# Mutating an antibody Fv against bacterial PTS lactose/cellobiose transporter subunit IIA

Target: MFADEELVMELLVNAGQARSDAMEAIRCAGQKDWQGATQLMASSESACLQAHKIQTALISQDEGCGKIKVNLILIHAQDHLMNAILCQDLAREIISLRKELHA

Starting Fv (VH and VL, each numbered sequentially): VH: QVQLQQSGAEVKKPGESLKISCKGSGYLSSLFRRGWVRQMPGKGLEWMGIISPANSVSRYSPSFQGQVTISADKSISTAYMQWSSLKASDTAMYYCARVIYVFDEFGGIYAPYALDIWGQGTMVTVSS VL: DIQMTQSPSTLSASVGDRVTITCRASQSIDDELAWYQQKPGKAPKLLIYQASNLLSGVPSRFSGSESGTEFTLTISSLQPDDFATYYCQQGYYSSYTFGQGTKLEIK

This is the structural model for those sequences.
Amino acid sequence: MFADEELVMELLVNAGQARSDAMEAIRCAGQKDWQGATQLMASSESACLQAHKIQTALISQDEGCGKIKVNLILIHAQDHLMNAILCQDLAREIISLRKELHA
Amino acid sequence: QVQLQQSGAEVKKPGESLKISCKGSGYLSSLFRRGWVRQMPGKGLEWMGIISPANSVSRYSPSFQGQVTISADKSISTAYMQWSSLKASDTAMYYCARVIYVFDEFGGIYAPYALDIWGQGTMVTVSS
Amino acid sequence: DIQMTQSPSTLSASVGDRVTITCRASQSIDDELAWYQQKPGKAPKLLIYQASNLLSGVPSRFSGSESGTEFTLTISSLQPDDFATYYCQQGYYSSYTFGQGTKLEIK
């Protein structure tokens, strides 16, 4: 069976929110808005948590044996989630660097 | 289609509390972020804040921080704005709108802070 | 906060005219600028996001462009339905500020 379309779309939406918030946190750091940067990284982490819950639900449906048929939109959603996580990691480093430069 | 229905007009006195609502309907409406925009009579548009109903994370424009409370209830796809003590200067039209979700060139979803779907507005009048 | 300054405040034009409205940001905002149309008594309507992307269903006579911190909304051939107030709005950084508006009136 294919994954529930609404779950896949929810995964994609949360991944996009997570990435967008991490990028905006970098912008806040560029403005020396450290509180804004912190708030946006927390919002990004919340979106990633929601996306992880969806991954867990899909893994449960798959039962570890390929019961979920993979389609292109599901692969795409997973790629964007991984990109969002990498973006978060890089954003944390960039924010830390900007704090150090303006300390 | 995605729609936002706001609560009806309010006539209040200074010092009273008020909570207005913005209910979303349509595909994935419980996930999309809502922005709040104020328009004072005869004036331009002012961004007040934003919330995601999915996780109730809100952010405020600095000039509105502490002036209002923005909240959400994901289970009914509804966002709220609340005043604890209204002032005459709060007299305005209050719009709720959805932050646009855009597919980027790589097929990911990007959410620029632009508002593509607007509620009809809630007129709030505060007078003695 | 990032200030968004629109010019002109009021613009008079005739049907068929080509009109431009300008919005200047007080700092770089990349392409994170939106244009809205608002008619009296109505909610605003999004026309353009990210400086130049026309929202689906908006007539092709509307276009947007950018040069540095200056953004332009162009209506190539003004129609009767286009007389309204236009707002720019930055989506780059906190407070996501609107310009003060440009009222487009019939000459």

All structures and binding changes here are computed predictions, not measurements.

## VH tyrosine 27 to aspartate and glycine 108 to leucine; VL glutamate 32 to aspartate and tyrosine 93 to glutamate

This candidate is predicted to destabilize the complex severely, so the starting Fv remains the template, the best design so far. Originally, VL Glu32 pairs with target Arg27, and VL Tyr93 lies against target Cys28, Gln31 and Asp33. Added negative charge near Asp33 could be unfavorable, but without a reliable pose no mutation can be blamed.

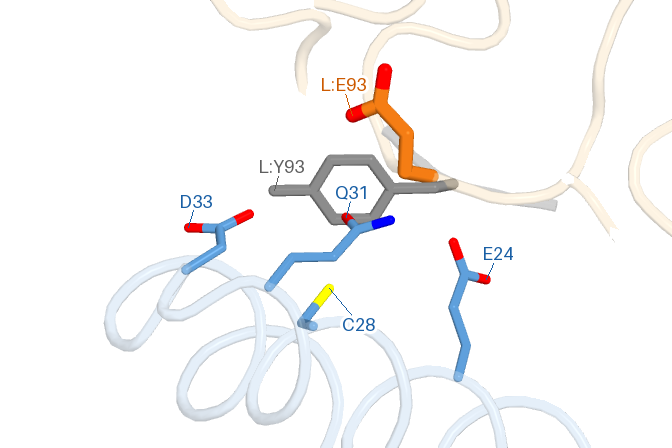
VL tyrosine 93 (gray) to glutamate (orange), with target Cys28, Gln31 and Asp33 (blue). In every panel, a dashed line is a polar contact in that particular model; a bond that most other predictions lack is treated as absent in the text.

## VH glycine 108 to serine and tyrosine 113 to alanine

These CDR-H3 mutations are predicted to be tolerated, leaving the template unchanged. VH Ala113 gives up the tyrosine's hydrogen bonds to target Asp21 and Glu24. New ones may compensate: VH Ser108 to target His80, and the VL Ser94 backbone to Glu24.

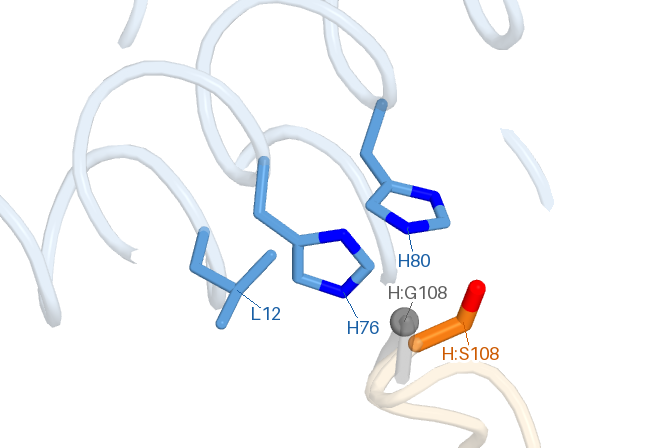
VH glycine 108 to serine, with target His76 and His80.

## VH phenylalanine 103 to tryptophan and glycine 108 to histidine

Predicted stability holds steady. In CDR-H3, VH Trp103 trades packing on target Met9 for His76, while VH His108 meets target His80 and hydrogen-bonds to Asn83. A backbone bond from VH Phe106 to target His76 disappears, perhaps offsetting these gains.

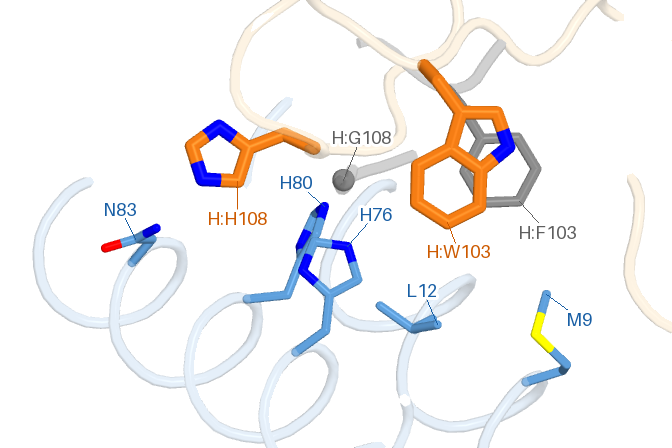
Both VH mutations, with target Met9, His76, His80 and Asn83.

## VH asparagine 55 to histidine and tyrosine 110 to threonine

The pair is predicted to be neutral. In CDR-H2, VH His55 replaces a hydrogen bond to target Ser46 with bonds to Asn14 and Gln17, plus packing around Ala47. VH 110 remains peripheral. Extra contacts need not bring a gain.

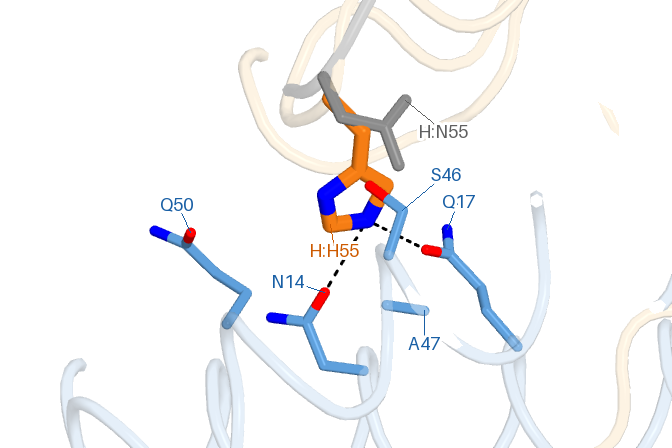
VH asparagine 55 to histidine, with target Asn14, Gln17, Ser46 and Ala47.

## VH tyrosine 101 to histidine and tyrosine 113 to phenylalanine

Little change in stability is predicted. VH His101 preserves the CDR-H3 hydrogen bond to target Gln17. Lacking a hydroxyl, VH Phe113 lets go of target Asp21 and Glu24, again suggesting that this tyrosine is dispensable.

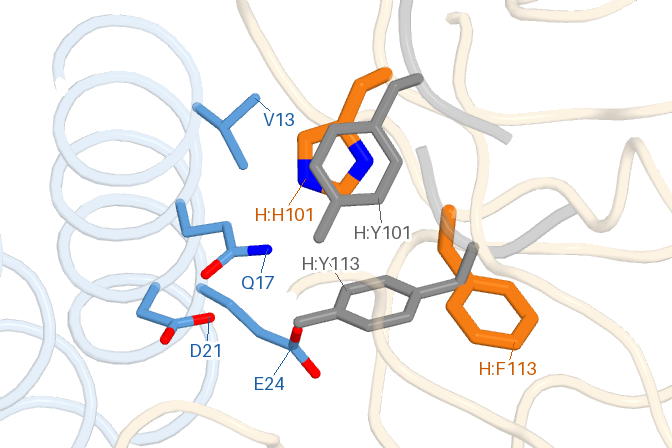
Both VH tyrosine mutations, with target Gln17, Asp21 and Glu24.

## VH phenylalanine 103 to tyrosine and glycine 108 to aspartate

This candidate is predicted to be tolerated. VH Tyr103 loosens the contact with target Met9, and VH Asp108, like glycine, only brushes target His76 and His80. The VH Ile109 backbone gains a hydrogen bond to His80.

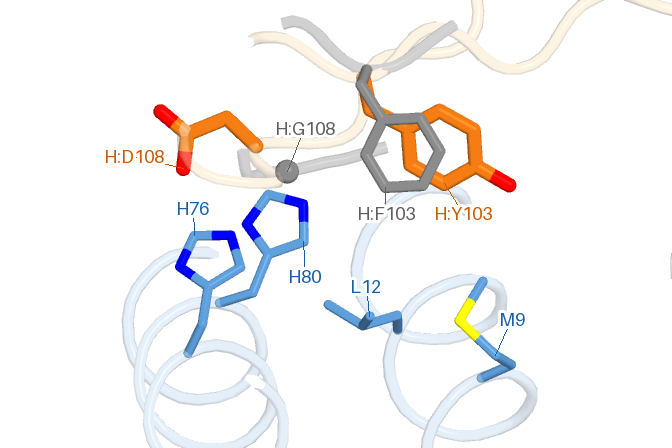
Both VH mutations, with target Met9, His76 and His80.

## VH glycine 107 to asparagine and alanine 111 to threonine

The predicted effect is negligible. CDR-H3 loses its backbone bonds to target His76, and framework VH Lys74 its salt bridge to target Glu10. The new hydrogen bond from VH Thr111 to target Ser20 may partly compensate.

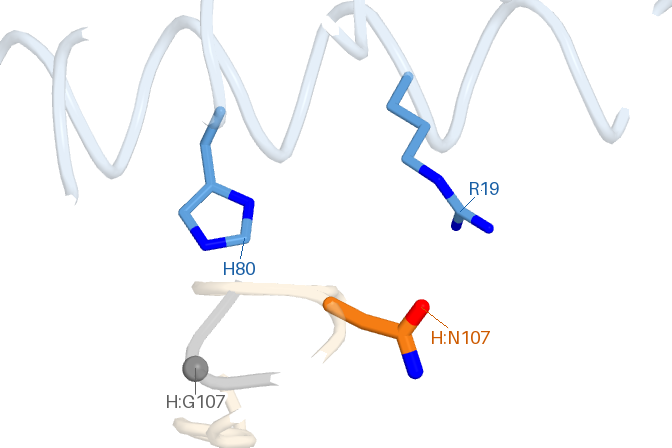
VH glycine 107 to asparagine near target Arg19 and His80, with the old binder overlaid on the new pose.

## VH tyrosine 101 to methionine and tyrosine 113 to histidine

Together these are predicted to stabilize the complex, and they enter the template. VH Met101 exchanges a hydrogen bond to target Gln17 for packing on Val13, a plausible partner for a flexible, nonpolar side chain. VH His113 still bonds to target Glu24, though not Asp21. Either mutation could be responsible.

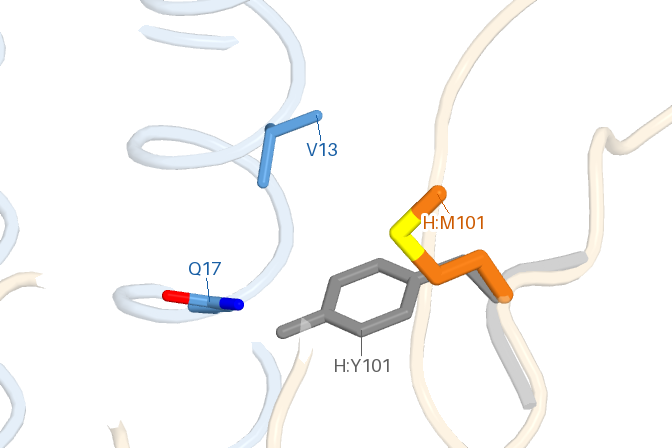
VH tyrosine 101 to methionine, with target Val13 and Gln17.

## VH arginine 59 to tryptophan and glycine 108 to serine

The combination is predicted to be damaging and is dropped. In CDR-H2, VH Trp59 still rests on target Leu40 but cannot reproduce arginine's salt bridge to Glu24. VH Ser108 keeps the template's backbone bond to target His80 and was tolerated earlier, making tryptophan the likelier cause.

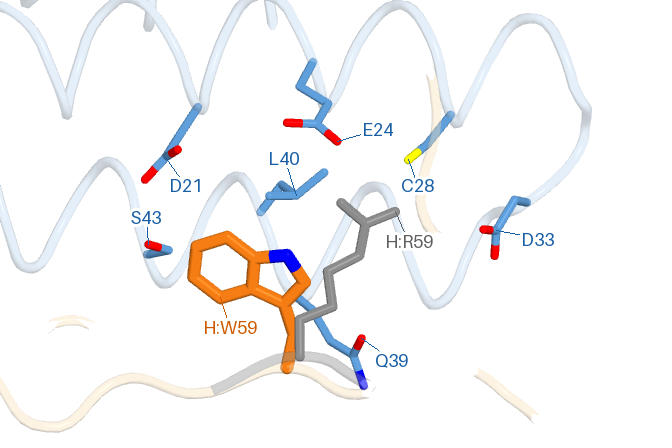
VH arginine 59 to tryptophan, with target Glu24 and Leu40.

## VL glutamine 27 to lysine and tyrosine 96 to tryptophan

This candidate is predicted to destabilize the complex. VL 27 in CDR-L1 only grazes target Gln31 either way. In CDR-L3, VL Trp96 loses tyrosine's hydrogen bond and packing with target Glu24, and VL Tyr93 loosens from target Cys28 and Asp33. The larger ring may fit poorly.

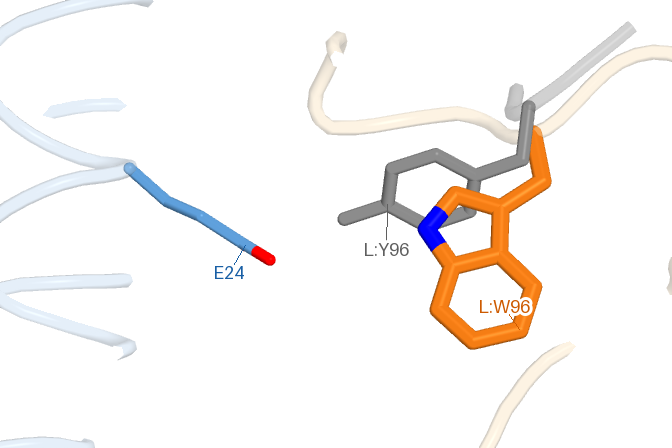
VL tyrosine 96 to tryptophan, with target Glu24.

## VH alanine 54 to glycine and isoleucine 109 to leucine

Both are predicted to be tolerated together, but neither is retained. VH Gly54 removes a marginal CDR-H2 contact with target Gln50. In CDR-H3, VH Leu109 maintains nonpolar packing on target Leu12 and Val13 and adds a backbone bond to Arg19.

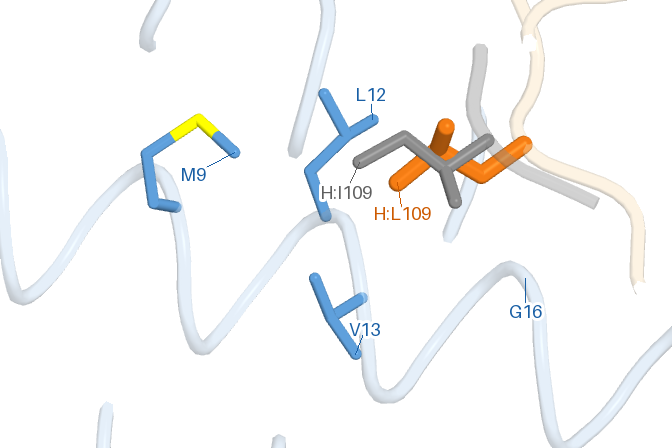
VH isoleucine 109 to leucine, with target Leu12 and Val13.

## VL tyrosine 92 to tryptophan and serine 94 to threonine

These CDR-L3 mutations leave predicted stability about level. VL Trp92 holds target Arg27 as tyrosine did. VL Thr94 gains a backbone bond to target Glu24, while the salt bridge from VL Glu32 to target Arg27 is lost.

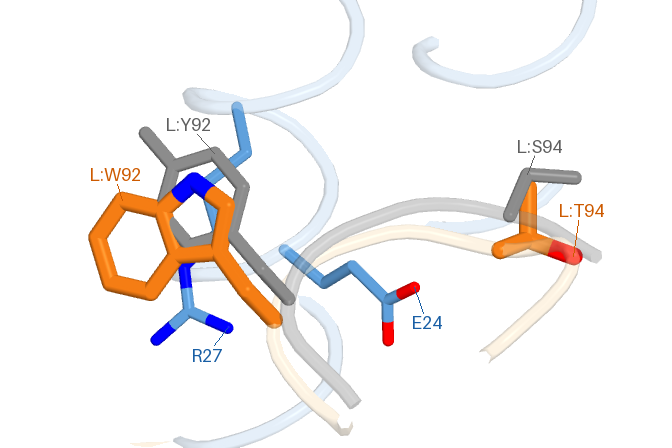
Both VL mutations, with target Glu24 and Arg27.

## VH leucine 31 to valine and isoleucine 109 to leucine

This pair is predicted to be advantageous and is carried forward. VH Val31 in CDR-H1 keeps leucine's contacts with target Glu10, Val13 and Gln17. VH Leu109 again bonds to target Arg19, and VH Met101 settles against target Gly16 and Gln17. Those gains also appeared alongside VH Gly54 without benefit, so contacts alone do not explain the difference.

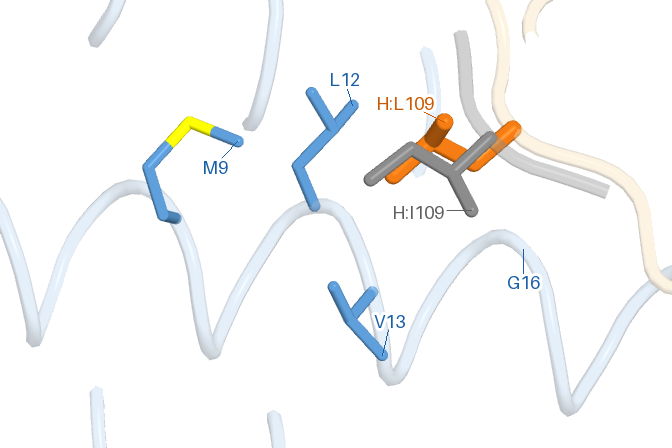
VH isoleucine 109 to leucine, with target Leu12, Val13 and Gly16.

## VH tyrosine 27 to asparagine, valine 31 to lysine, leucine 109 to valine and tyrosine 110 to asparagine

The candidate is predicted to be severely damaging. CDR-H1 loses its packing on target Glu6 and Met9 through VH 27 and Leu28. VH Lys31 gains a salt bridge to target Glu10, but both it and VH Val109 leave target Val13. VH Asn110 forfeits contacts with target Ser20 and Arg27. The combined loss of packing probably outweighs the charge pair.

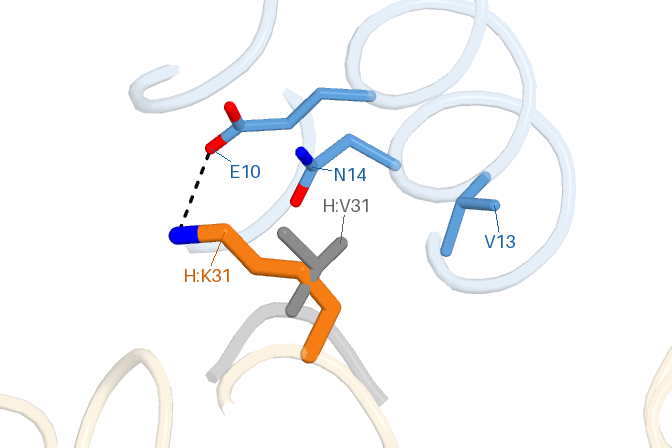
VH valine 31 to lysine, with target Glu10 and Val13.

## VH alanine 54 to asparagine and asparagine 55 to histidine

No clear change in stability is predicted. VH Asn54 hydrogen-bonds to target Asn14, and VH His55 extends its packing from target Gln50 to Ser46 and Ala47. Again, enlarging this CDR-H2 contact earns no place in the template.

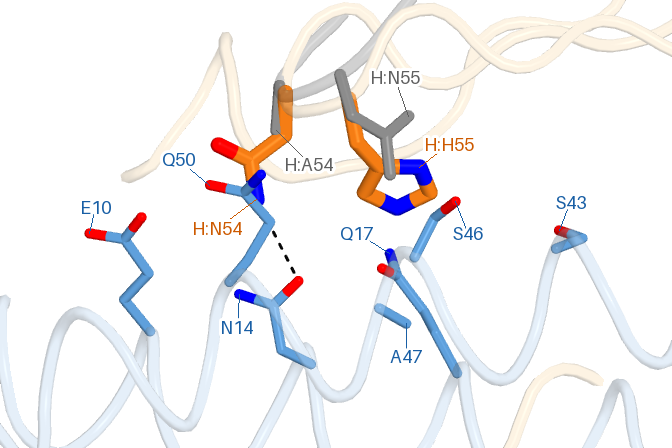
Both VH mutations, with target Asn14, Ser46, Ala47 and Gln50.

## VL tyrosine 92 to tryptophan and tyrosine 96 to lysine

These are predicted to destabilize the complex. VL Lys96 replaces tyrosine's packing and hydrogen bond with a salt bridge to target Glu24. Meanwhile, target Arg27 loses polar bonds to VL 92, VL Glu32 and VH Tyr110. VL Trp92 was tolerated earlier, suggesting that charge cannot substitute for the fit of VL Tyr96.

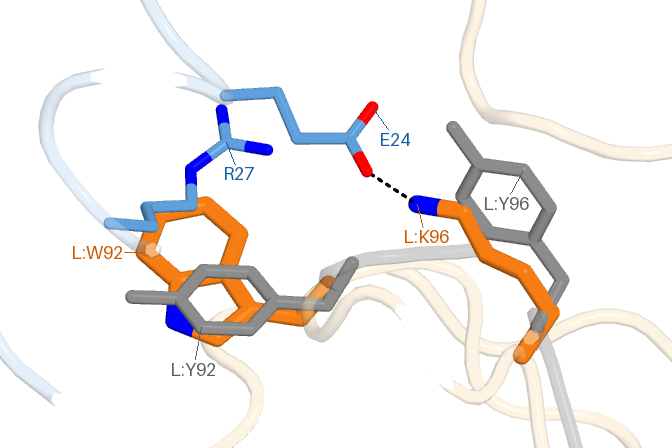
Both VL tyrosine mutations, with target Glu24 and Arg27.

## VH serine 30 to histidine, asparagine 55 to aspartate and glycine 108 to tyrosine; VL tyrosine 93 to valine

This set is predicted to stabilize the complex and becomes the template. VH His30 gives CDR-H1 a new hydrogen bond to target Glu10, and VH Asp55 adds one to target Ser46. Where glycine offered only backbone, VH Tyr108 covers target Asp79, His80 and Asn83, hydrogen-bonding to the last. VL Val93 retains target Cys28 but releases Gln31 and Asp33. No single mutation can be credited.

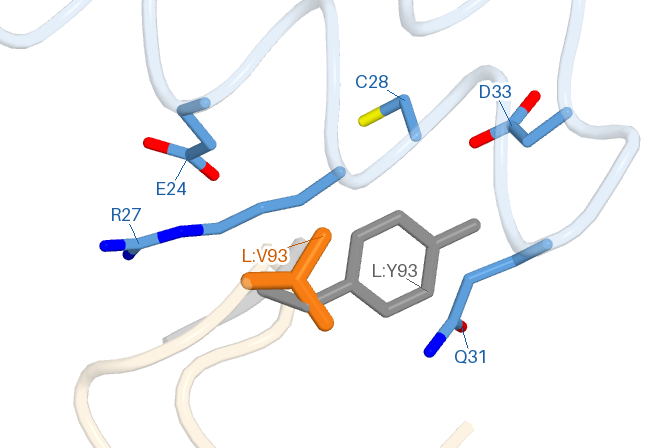
VL tyrosine 93 to valine, with target Cys28, Gln31 and Asp33.

## VH leucine 28 to valine and arginine 33 to histidine

These CDR-H1 mutations are predicted to be damaging and are discarded. VH Val28 keeps target Glu6 and Met9 but loses Glu10. VH His33 hydrogen-bonds to target Gln17 but lacks arginine's salt bridge to Asp21 and bond to Ser43, probably because it is shorter and mostly uncharged.

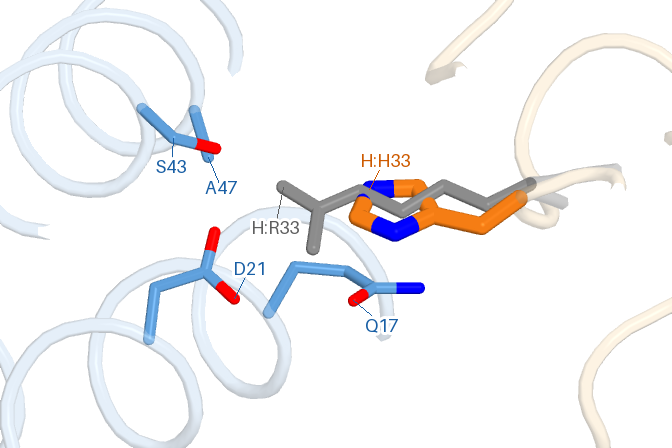
VH arginine 33 to histidine, with target Gln17, Asp21 and Ser43.

## What this target wants

The best design carries VH His30, Val31, Asp55, Met101, Tyr108, Leu109 and His113, plus VL Val93. It is predicted to form a far more stable complex than the starting Fv.

Final Fv: VH: QVQLQQSGAEVKKPGESLKISCKGSGYLSHVFRRGWVRQMPGKGLEWMGIISPADSVSRYSPSFQGQVTISADKSISTAYMQWSSLKASDTAMYYCARVIMVFDEFGYLYAPHALDIWGQGTMVTVSS VL: DIQMTQSPSTLSASVGDRVTITCRASQSIDDELAWYQQKPGKAPKLLIYQASNLLSGVPSRFSGSESGTEFTLTISSLQPDDFATYYCQQGYVSSYTFGQGTKLEIK

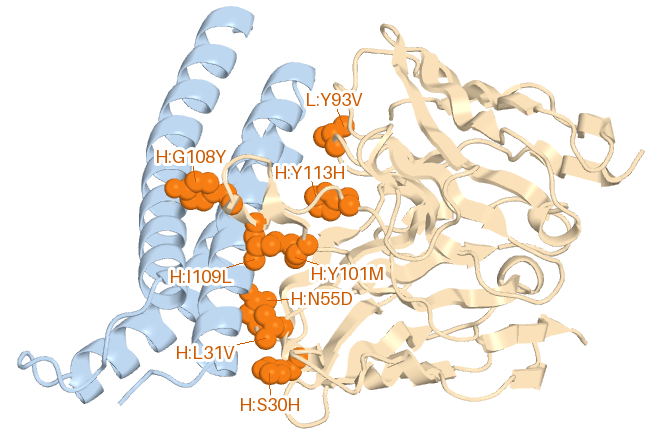
The final complex, with the target pale blue, the binder pale orange and mutated side chains as orange spheres.

The predictions favor broad packing along the target's helices: aromatic VH Tyr27 and aliphatic VH Leu28 over Met9, and nonpolar VH Val31, Met101 and Leu109 along the stretch from Glu10 to Gln17. The favored combination also places an aromatic ring at VH 108 beside target His80, and hydrogen-bonding groups at VH 30 and 55.

Around the target's charged residues, they favor VH Arg33 against Asp21, VL Tyr96 against Glu24 and an aromatic VL 92 against Arg27. VH Arg59 also appears worth keeping, although its final contact is with target Leu40 alone.

They disfavor small polar replacements for VH Tyr27, removing either interface arginine, and trading packing for a lysine salt bridge. Because every candidate combines mutations, these individual preferences remain inferences.